Client: A tryptophan on a strand stands out at this site on the CENP-V/GFA domain-containing protein from Alphaproteobacteria. I have a 67-residue minibinder designed against it.

The target sequence is: MPLNTAKILKKRREPLITRGFCLCKKTTWEYEGESTWECFCHCDDCRRNCSAPVVAWLGVPLRNFRWTGQTPKTLESSKGVFRHFCADCGAPMGFEADHYAGGMHLYAASLEDPTKFTPTFHVNWKGKLPWLVMEDDLTKYDTTLLHAPEDLSDYE

The starting binder is: GSIRDLSLKQLRKLLRYYQKELRKNQRKLDKVPDKNSKEGNMIKDHIYMAEVQIENVEAEIERKKAQ

Structure prediction before any mutation:
Amino acid sequence: MPLNTAKILKKRREPLITRGFCLCKKTTWEYEGESTWECFCHCDDCRRNCSAPVVAWLGVPLRNFRWTGQTPKTLESSKGVFRHFCADCGAPMGFEADHYAGGMHLYAASLEDPTKFTPTFHVNWKGKLPWLVMEDDLTKYDTTLLHAPEDLSDYE
Amino acid sequence: GSIRDLSLKQLRKLLRYYQKELRKNQRKLDKVPDKNSKEGNMIKDHIYMAEVQIENVEAEIERKKAQ
């Protein structure tokens, strides 16, 4: 057994809780552990949903996530796409989709401490607005990084 | 819908889909001469995302089997 393995595991047992909240602070959330990915999305849907030139995202396992304040409202904006938003202030607070099964997608702007956001890539880069200047060495994907079957009923 | 709404049969088919994606990208990575190149790192990102989806689906399968 490597030296320090037990010591390292003991330190990793302390809970890491990440929290976020909406504009009015009534809708709040938390997740335990690390996010699975953090990125920027340049797609038109993100821009229109957030009225922003680009959206900063974190993905977390749904099993590690919970709403801790007021329950958000949910809109099925298209088949299999669910957008959670504060019932009082309207702030977008979460996104789930059948093609990203088992994940809750959160907005970095909602983080209790948004300076902790550590993006590693861009998606939907082909949609980036020409007047938006972003100078980084992050990997830039023209489209999405995740794909899923169109219809799960085709696999029954 | 949530992943929690999927039947066990649907979950197993979804698992096979992501496992196929994982294998496809592992084969692509094997063909890249410098695995730390930009191309290699992009394929590693696809592998990681497939692994994340596999873990999520496996966790839900185990949750349903415990019910």
């Amino acid at each position: 057994m490597p030296l320090n393995t037990a010591k390292i595991l003991k330190k990793r047992r302390e809970p890491l809780i990440t929290r976020g909240f909406c504009l009015c602070k009534k809708t709040t959330w938390e997740y335990e552990g690390e996010s699975t990915w953090e990125c920027f999305c340049h797609c038109d849907d993100c821009r229109r949903n957030c009225s922003a030139p680009v959206v900063a995202w974190l993905g977390v396992p749904l099993r590690n996530f919970r709403w801790t304040g007021q329950t958000p409202k949910t809109l099925e904006s298209s088949k299999g796409v669910f957008r959670h938003f504060c019932a009082d202030c309207g702030a977008p607070m979460g996104f789930e989709a059948d093609h990203y099964a088992g994940g809750m997608h959160l907005y970095a702007a909602s983080l209790e401490d948004p300076t902790k956001f550590t993006p590693t890539f861009h998606v939907n880069w082909k949609g980036k607005l020409p007047w938006l200047v972003m100078e980084d060495d992050l990997t830039k994907y023209d489209t999405t990084l995740l794909h899923a079957p169109e219809d799960l009923s085709d696999y029954e | 819908g949530s992943i929690r709404d999927l039947s066990l049969k649907q979950l197993r088919k979804l698992l096979r889909y992501y496992q196929k994606e994982l294998r496809k990208n592992q084969r692509k990575l094997d063909k890249v001469p410098d695995k730390n190149s930009k191309e290699g790192n992009m394929i590693k990102d696809h592998i990681y995302m497939a692994e994340v989806q596999i873990e999520n689906v496996e966790a839900e399968i185990e949750r349903k089997k415990a019910q």

How do they meet?

Consultant: Every structure and every verdict on binding here comes from computation, not measurement. That tryptophan is target W37, and M49 on the binder's second helix rests against it. This helix stretches from target Y141 and L145, past T36, to R63. The first helix lies along the target's C-terminal loop, from H147 to E156.

Client: Taking that design as the baseline, would the K9R mutant be expected to bind less well?

Consultant: No, it is predicted to bind about as well. K9, on the first helix, only grazes target E156, and arginine finds no lasting partner. Binder K13 trades target Y155 for D151, with no evident benefit. The baseline stays.

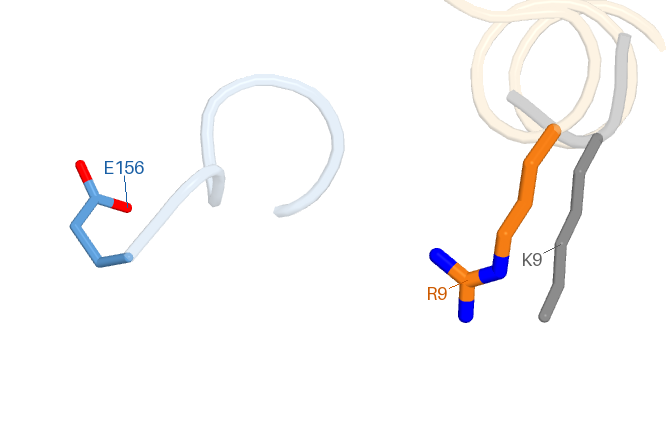
K9R near target E156, with the old side chain gray, the new one orange and target residues blue. Each close-up shows one of several predicted models, with close polar atoms joined by dashes; the text follows the consensus of the predictions, so the two can differ.

Client: Is predicted binding enhanced by D45E?

Consultant: No, it is diminished in the model. D45, on the second helix, hydrogen-bonds to target Y141 and lies against Y141 and L145. The mutant cannot be placed reliably. Since glutamate keeps the charge, its extra length may be the trouble.

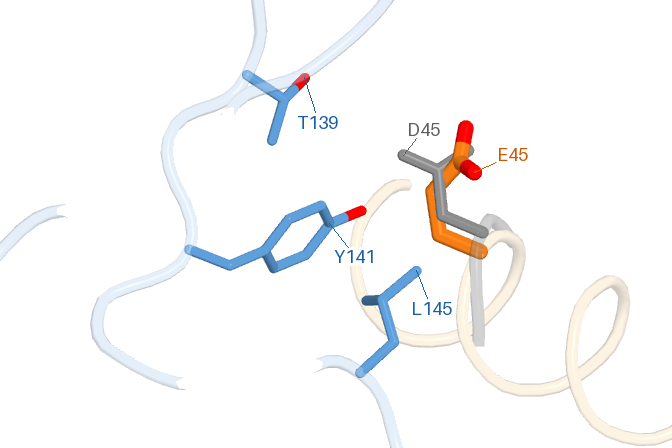
D45E beside target T139, Y141 and L145.

Client: Would you expect K13N to destabilise the complex?

Consultant: No, computed stability stays about the same. On the first helix, K13 leans on target Y155 and hydrogen-bonds to the E156 backbone. Asparagine keeps the packing and bonds to the Y155 backbone instead, apparently an even trade.

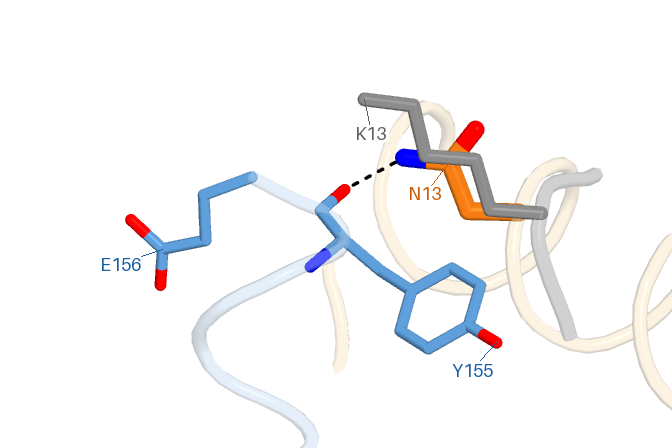
K13N beside target Y155 and E156.

Client: Is Q53V likely to harm binding?

Consultant: No, it is predicted to help, and this mutant becomes the baseline. Q53, on the second helix, only brushes target H99, Y100, A101 and L146. Valine settles against Y100, so a compact nonpolar group may suit that ring. Binder K13 also moves from target Y155 to D151 and L152, while binder Y17 gains a hydrogen bond to the target's H147 backbone.

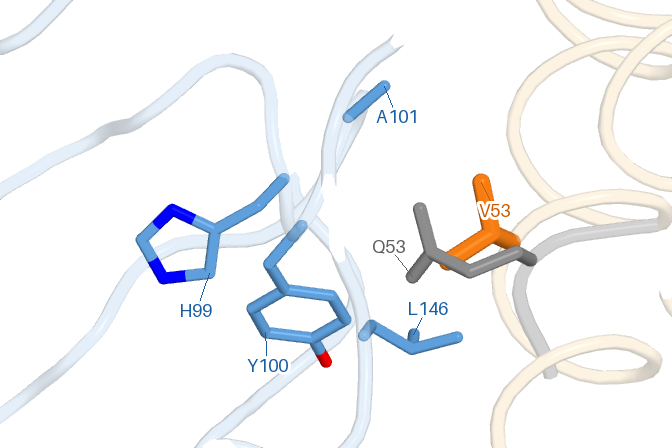
Q53V among target H99, Y100, A101 and L146.

Client: What affinity change is expected for M49R/N56Y?

Consultant: A large predicted decrease. In the baseline's second helix, M49 nestles among target W37, F121, L145 and L146, while N56 hydrogen-bonds to target R63 and the backbone of A101 and G102. The mutant has no dependable arrangement. A charge in the greasy patch or a bulky ring at the polar spot could be responsible, and this pair cannot separate them.

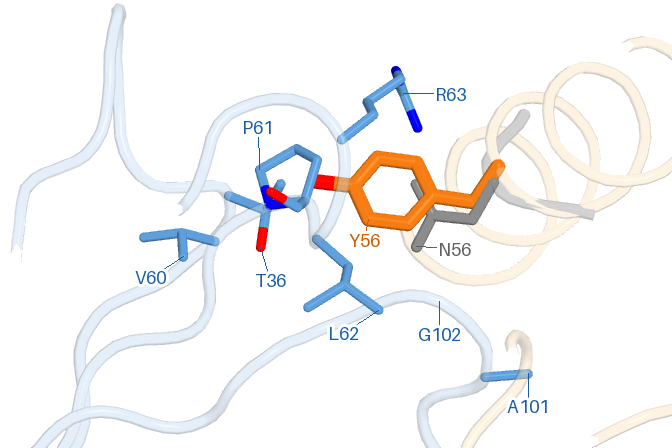
N56Y laid onto the earlier pose, near target P61, R63, A101 and G102.

Client: Tell me if N56L compromises binding.

Consultant: Yes, predicted binding is compromised. Leucine is close to asparagine in size and fits against target P61 and G102, but its side chain cannot hydrogen-bond to R63 or the backbone, which is the likely cost. Binder M49 also loses target F121, and binder Y18 its bond to target H147.

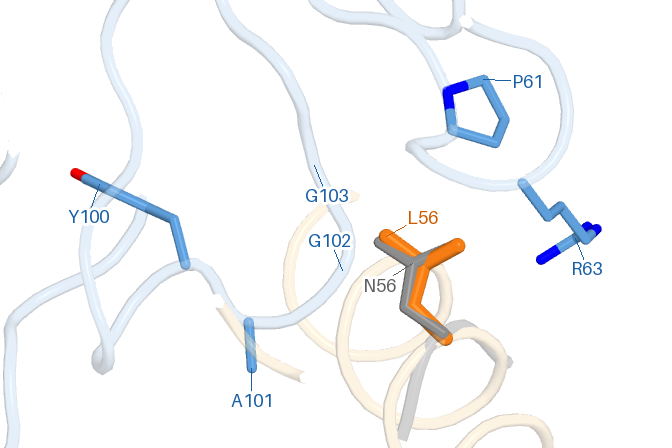
N56L near target P61, R63, A101 and G102.

Client: Would the N56M mutant bind less well than the baseline?

Consultant: Yes, far less well by prediction. No trustworthy placement emerges, so its contacts are unknown. Methionine is flexible but lacks the amide, which again suggests that this position depends on asparagine's hydrogen bonds.

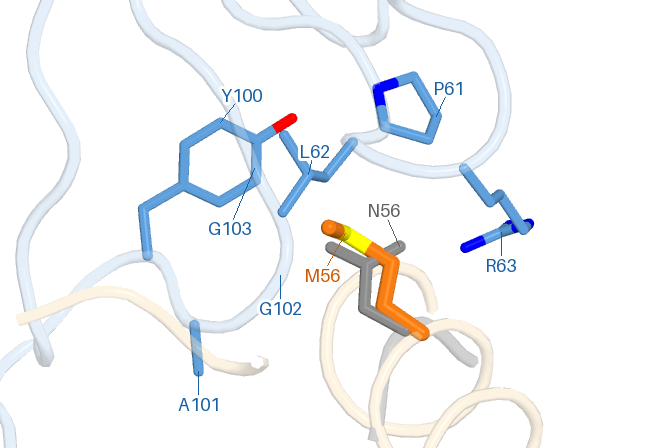
N56M laid onto the earlier pose, near target P61, R63, A101 and G102.

Client: Does D45N enhance binding in the model?

Consultant: No, modelled binding is diminished. Asparagine retains both the hydrogen bond and the packing with target Y141, so the contacts do not explain the drop. Taken with D45E, it suggests that the position needs negative charge and short reach together.

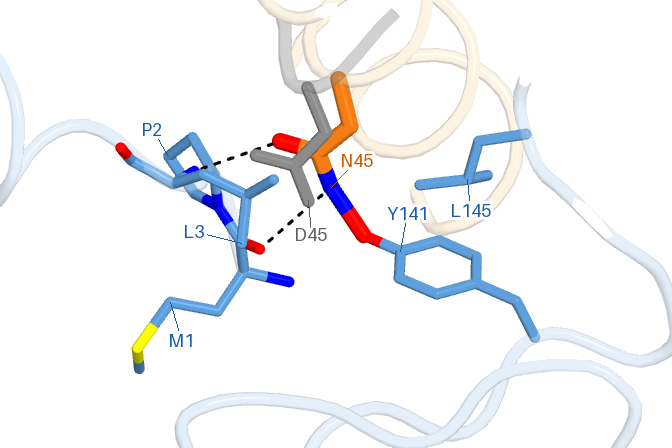
D45N with target Y141, L145 and the N-terminal M1, P2 and L3.

Client: Would you expect R4E to make the complex less stable?

Consultant: No, predicted stability hardly moves. R4, in the binder's opening loop, merely skims target L62 and R63, and glutamate makes no persistent contact. Binder Y18 slips off target L146. The reversed charge probably matters little because the residue is so loosely engaged in this pose.

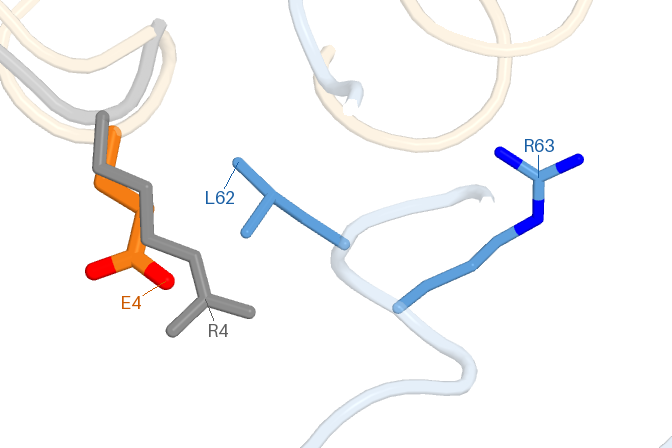
R4E near target L62 and R63.

Client: Is V52L likely to be harmful?

Consultant: Yes, it is predicted to be very harmful. V52, on the second helix, fits against target T36, W37 and Y100. Leucine keeps only T36, while binder Y48 loses its packing on target T36 and binder M49 loses target F121. The larger side chain may wedge the helix away from a snug surface.

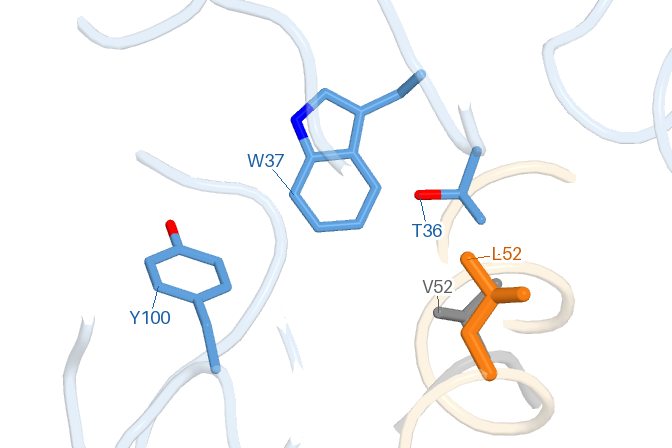
V52L among target T36, W37 and Y100.

Client: What is the expected affinity change for A59T?

Consultant: None to speak of is predicted. Late in the second helix, alanine and threonine alike make only glancing contact with target R63. There seems to be room for a slightly larger residue, but little to gain.

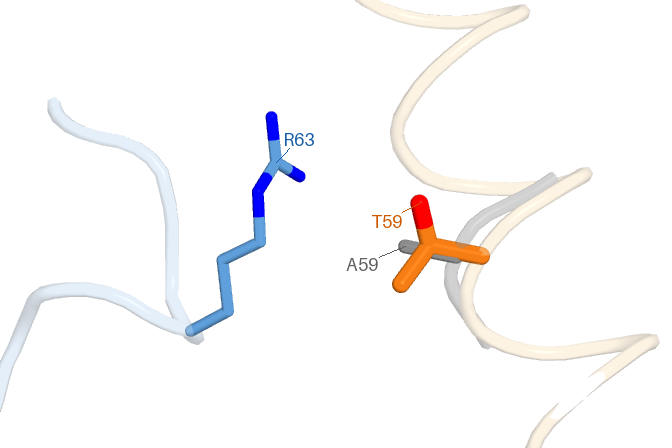
A59T beside target R63.

Client: Tell me whether S7E weakens binding.

Consultant: No, computed binding is intact. S7, in the opening loop, hydrogen-bonds to target D154, and glutamate gives that up without finding another partner. Binder K13 swings from target D151 and L152 back to Y155. The serine's bond appears dispensable, and the baseline still carries only Q53V.

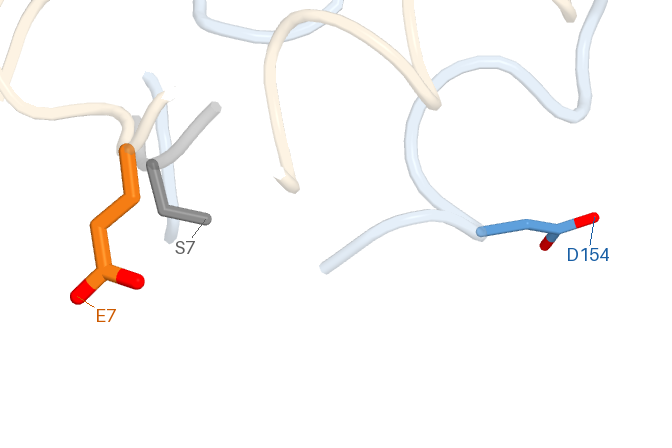
S7E near target D154.

Client: Would the K13L mutant bind less well?

Consultant: No, about as well in the prediction. Lysine's hydrogen bond to the target's D151 backbone and its packing on L152 give way to leucine resting on Y155. With asparagine also tolerated, binder position 13 looks permissive.

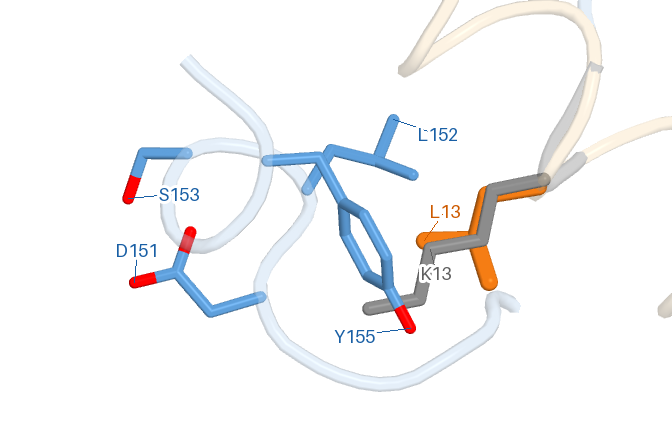
K13L near target D151, L152 and Y155.

Client: Is binding enhanced by Y18S?

Consultant: No, it is predicted to be diminished. Y18, on the first helix, covers target L146 and hydrogen-bonds to the H147 backbone. Serine maintains neither, and neighbouring binder Y17 loses its own bond to H147. The ring's reach probably helps hold this helix against the target loop.

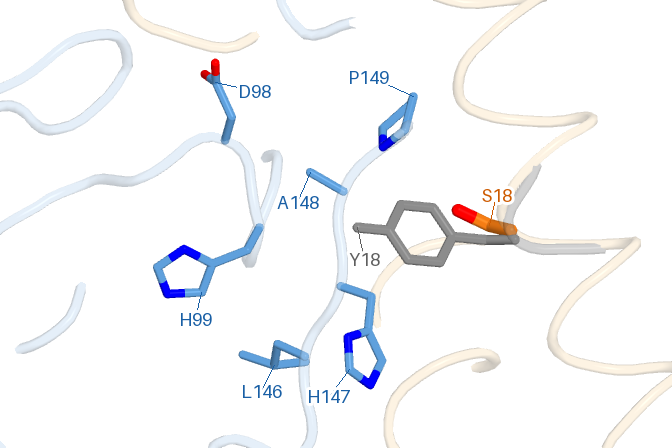
Y18S near target H99, L146 and H147.

Client: Would you expect I3Y to destabilise the complex?

Consultant: No, the complex is predicted to be greatly stabilised, and I3Y joins Q53V in the baseline. In the opening loop, I3 touches target A101 and G102. Tyrosine occupies a different patch, the target's strand residues T74, F82, H84 and E96. An aromatic ring with a polar tip plausibly suits that mix of rings and polar groups. Binder L6, L14 and V53 also gain packing on target D98, H99 and L146 respectively, though some contacts elsewhere lapse.

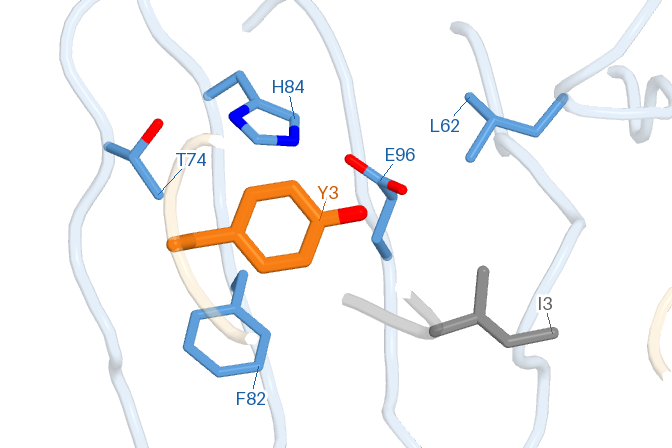
I3Y, with the old binder laid onto the new pose, near target T74, F82, H84 and E96.

Client: Is L6F likely to hurt binding?

Consultant: Yes, the prediction is that it hurts. Loop residue L6 lies on target D98, whereas phenylalanine goes to L152. Binder L14 and Y18 both lose contacts with target H99. Some earlier contacts return, but the bigger ring may unsettle the arrangement that accompanies Y3.

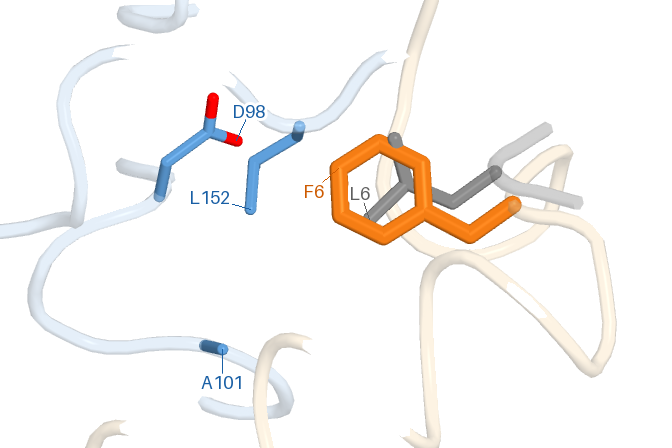
L6F near target D98, A101 and L152.

Client: How is affinity expected to change with S7E/A59R?

Consultant: It is predicted to fall sharply. In the baseline, S7 scarcely reaches target D154 and A59 sits against target R63, while the mutant yields no convincing placement. S7E alone is neutral on an earlier baseline, so suspicion falls on putting a long, positive arginine beside R63. Without A59R alone, that remains an inference.

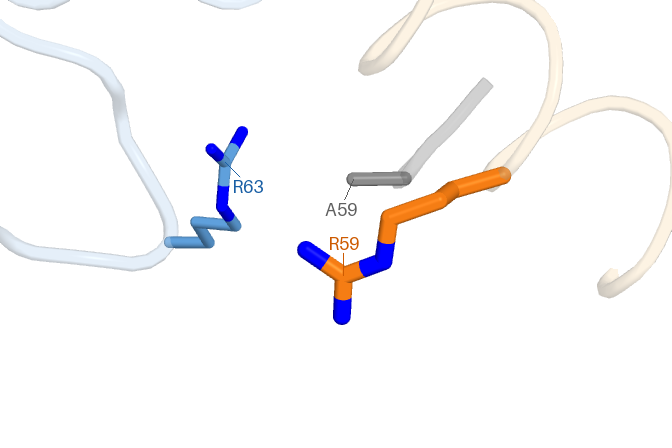
A59R beside target R63.

Client: Tell me if Q10R/V53Q compromises binding.

Consultant: It doesn't; it strengthens predicted binding, and this mutant becomes the baseline. On the first helix, Q10 hydrogen-bonds to the target's L152 backbone, whereas arginine bonds to the E150 backbone and lies along L152. Positive charge may suit this acidic loop. Position 53 returns to glutamine, giving up valine's packing on target Y100 and L146.

The binder also shifts. Its Y3 backbone bonds to target E96, its R4 forms a salt bridge with target E76, and its R16 bonds to the target's Y155 backbone. Neither replacement can take the credit alone.

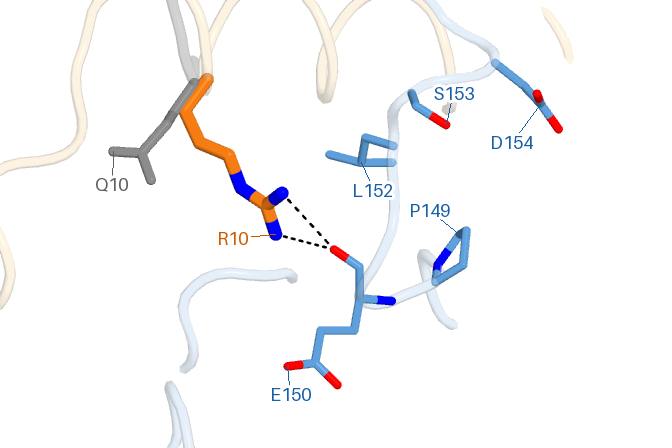
Q10R near target P149, E150, L152 and D154.

Client: Would the M42V mutant bind less well than that baseline?

Consultant: No, it is expected to bind about as well, so M42 stays. Early in the second helix, either side chain rests against target Y141, suggesting that a modest nonpolar surface suffices.

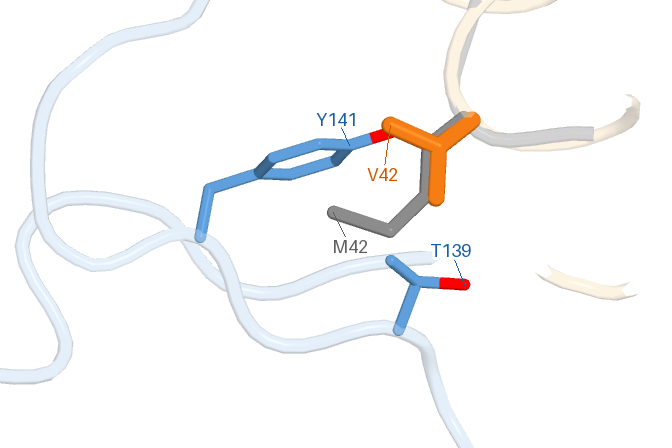
M42V beside target T139 and Y141.

Client: Which design comes out best overall?

Consultant: The one carrying I3Y/Q10R, with position 53 back at its original glutamine. It is predicted to bind far better than the start, with a confidently modelled interface.

Its sequence is: GSYRDLSLKRLRKLLRYYQKELRKNQRKLDKVPDKNSKEGNMIKDHIYMAEVQIENVEAEIERKKAQ

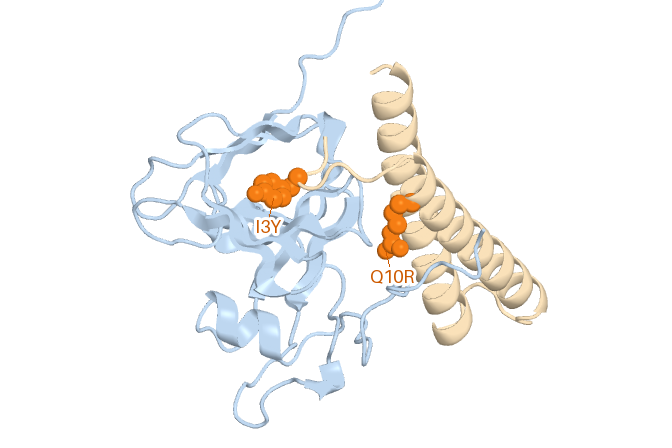
The final complex, with the target pale blue, the binder pale orange and the I3Y and Q10R side chains as orange spheres.

Client: What does this target want from a binder?

Consultant: The predictions favor tyrosine at binder position 3, reaching the patch around target F82 and H84. On the first helix they favor tyrosine at 18 against target L146, and arginine at 10 beside target E150 and L152, at least when paired with glutamine at 53. On the second helix they favor a short acid at 45 for target Y141, a compact valine at 52 by target T36, and asparagine's amide at 56 for target R63. Methionine at 49 covers target W37, though no single replacement tests its contribution.

The predictions argue against lengthening or neutralising D45, enlarging L6 or V52, shrinking Y18, or making N56 hydrophobic. Arginine at 49 or 59 is suspect, but only from paired replacements. Binder positions 9, 13 and 42 look tolerant, as do 4 and 7 before the pose shifts, although R4 ends up forming salt bridges with target E76 and D98 and may no longer be so free to change.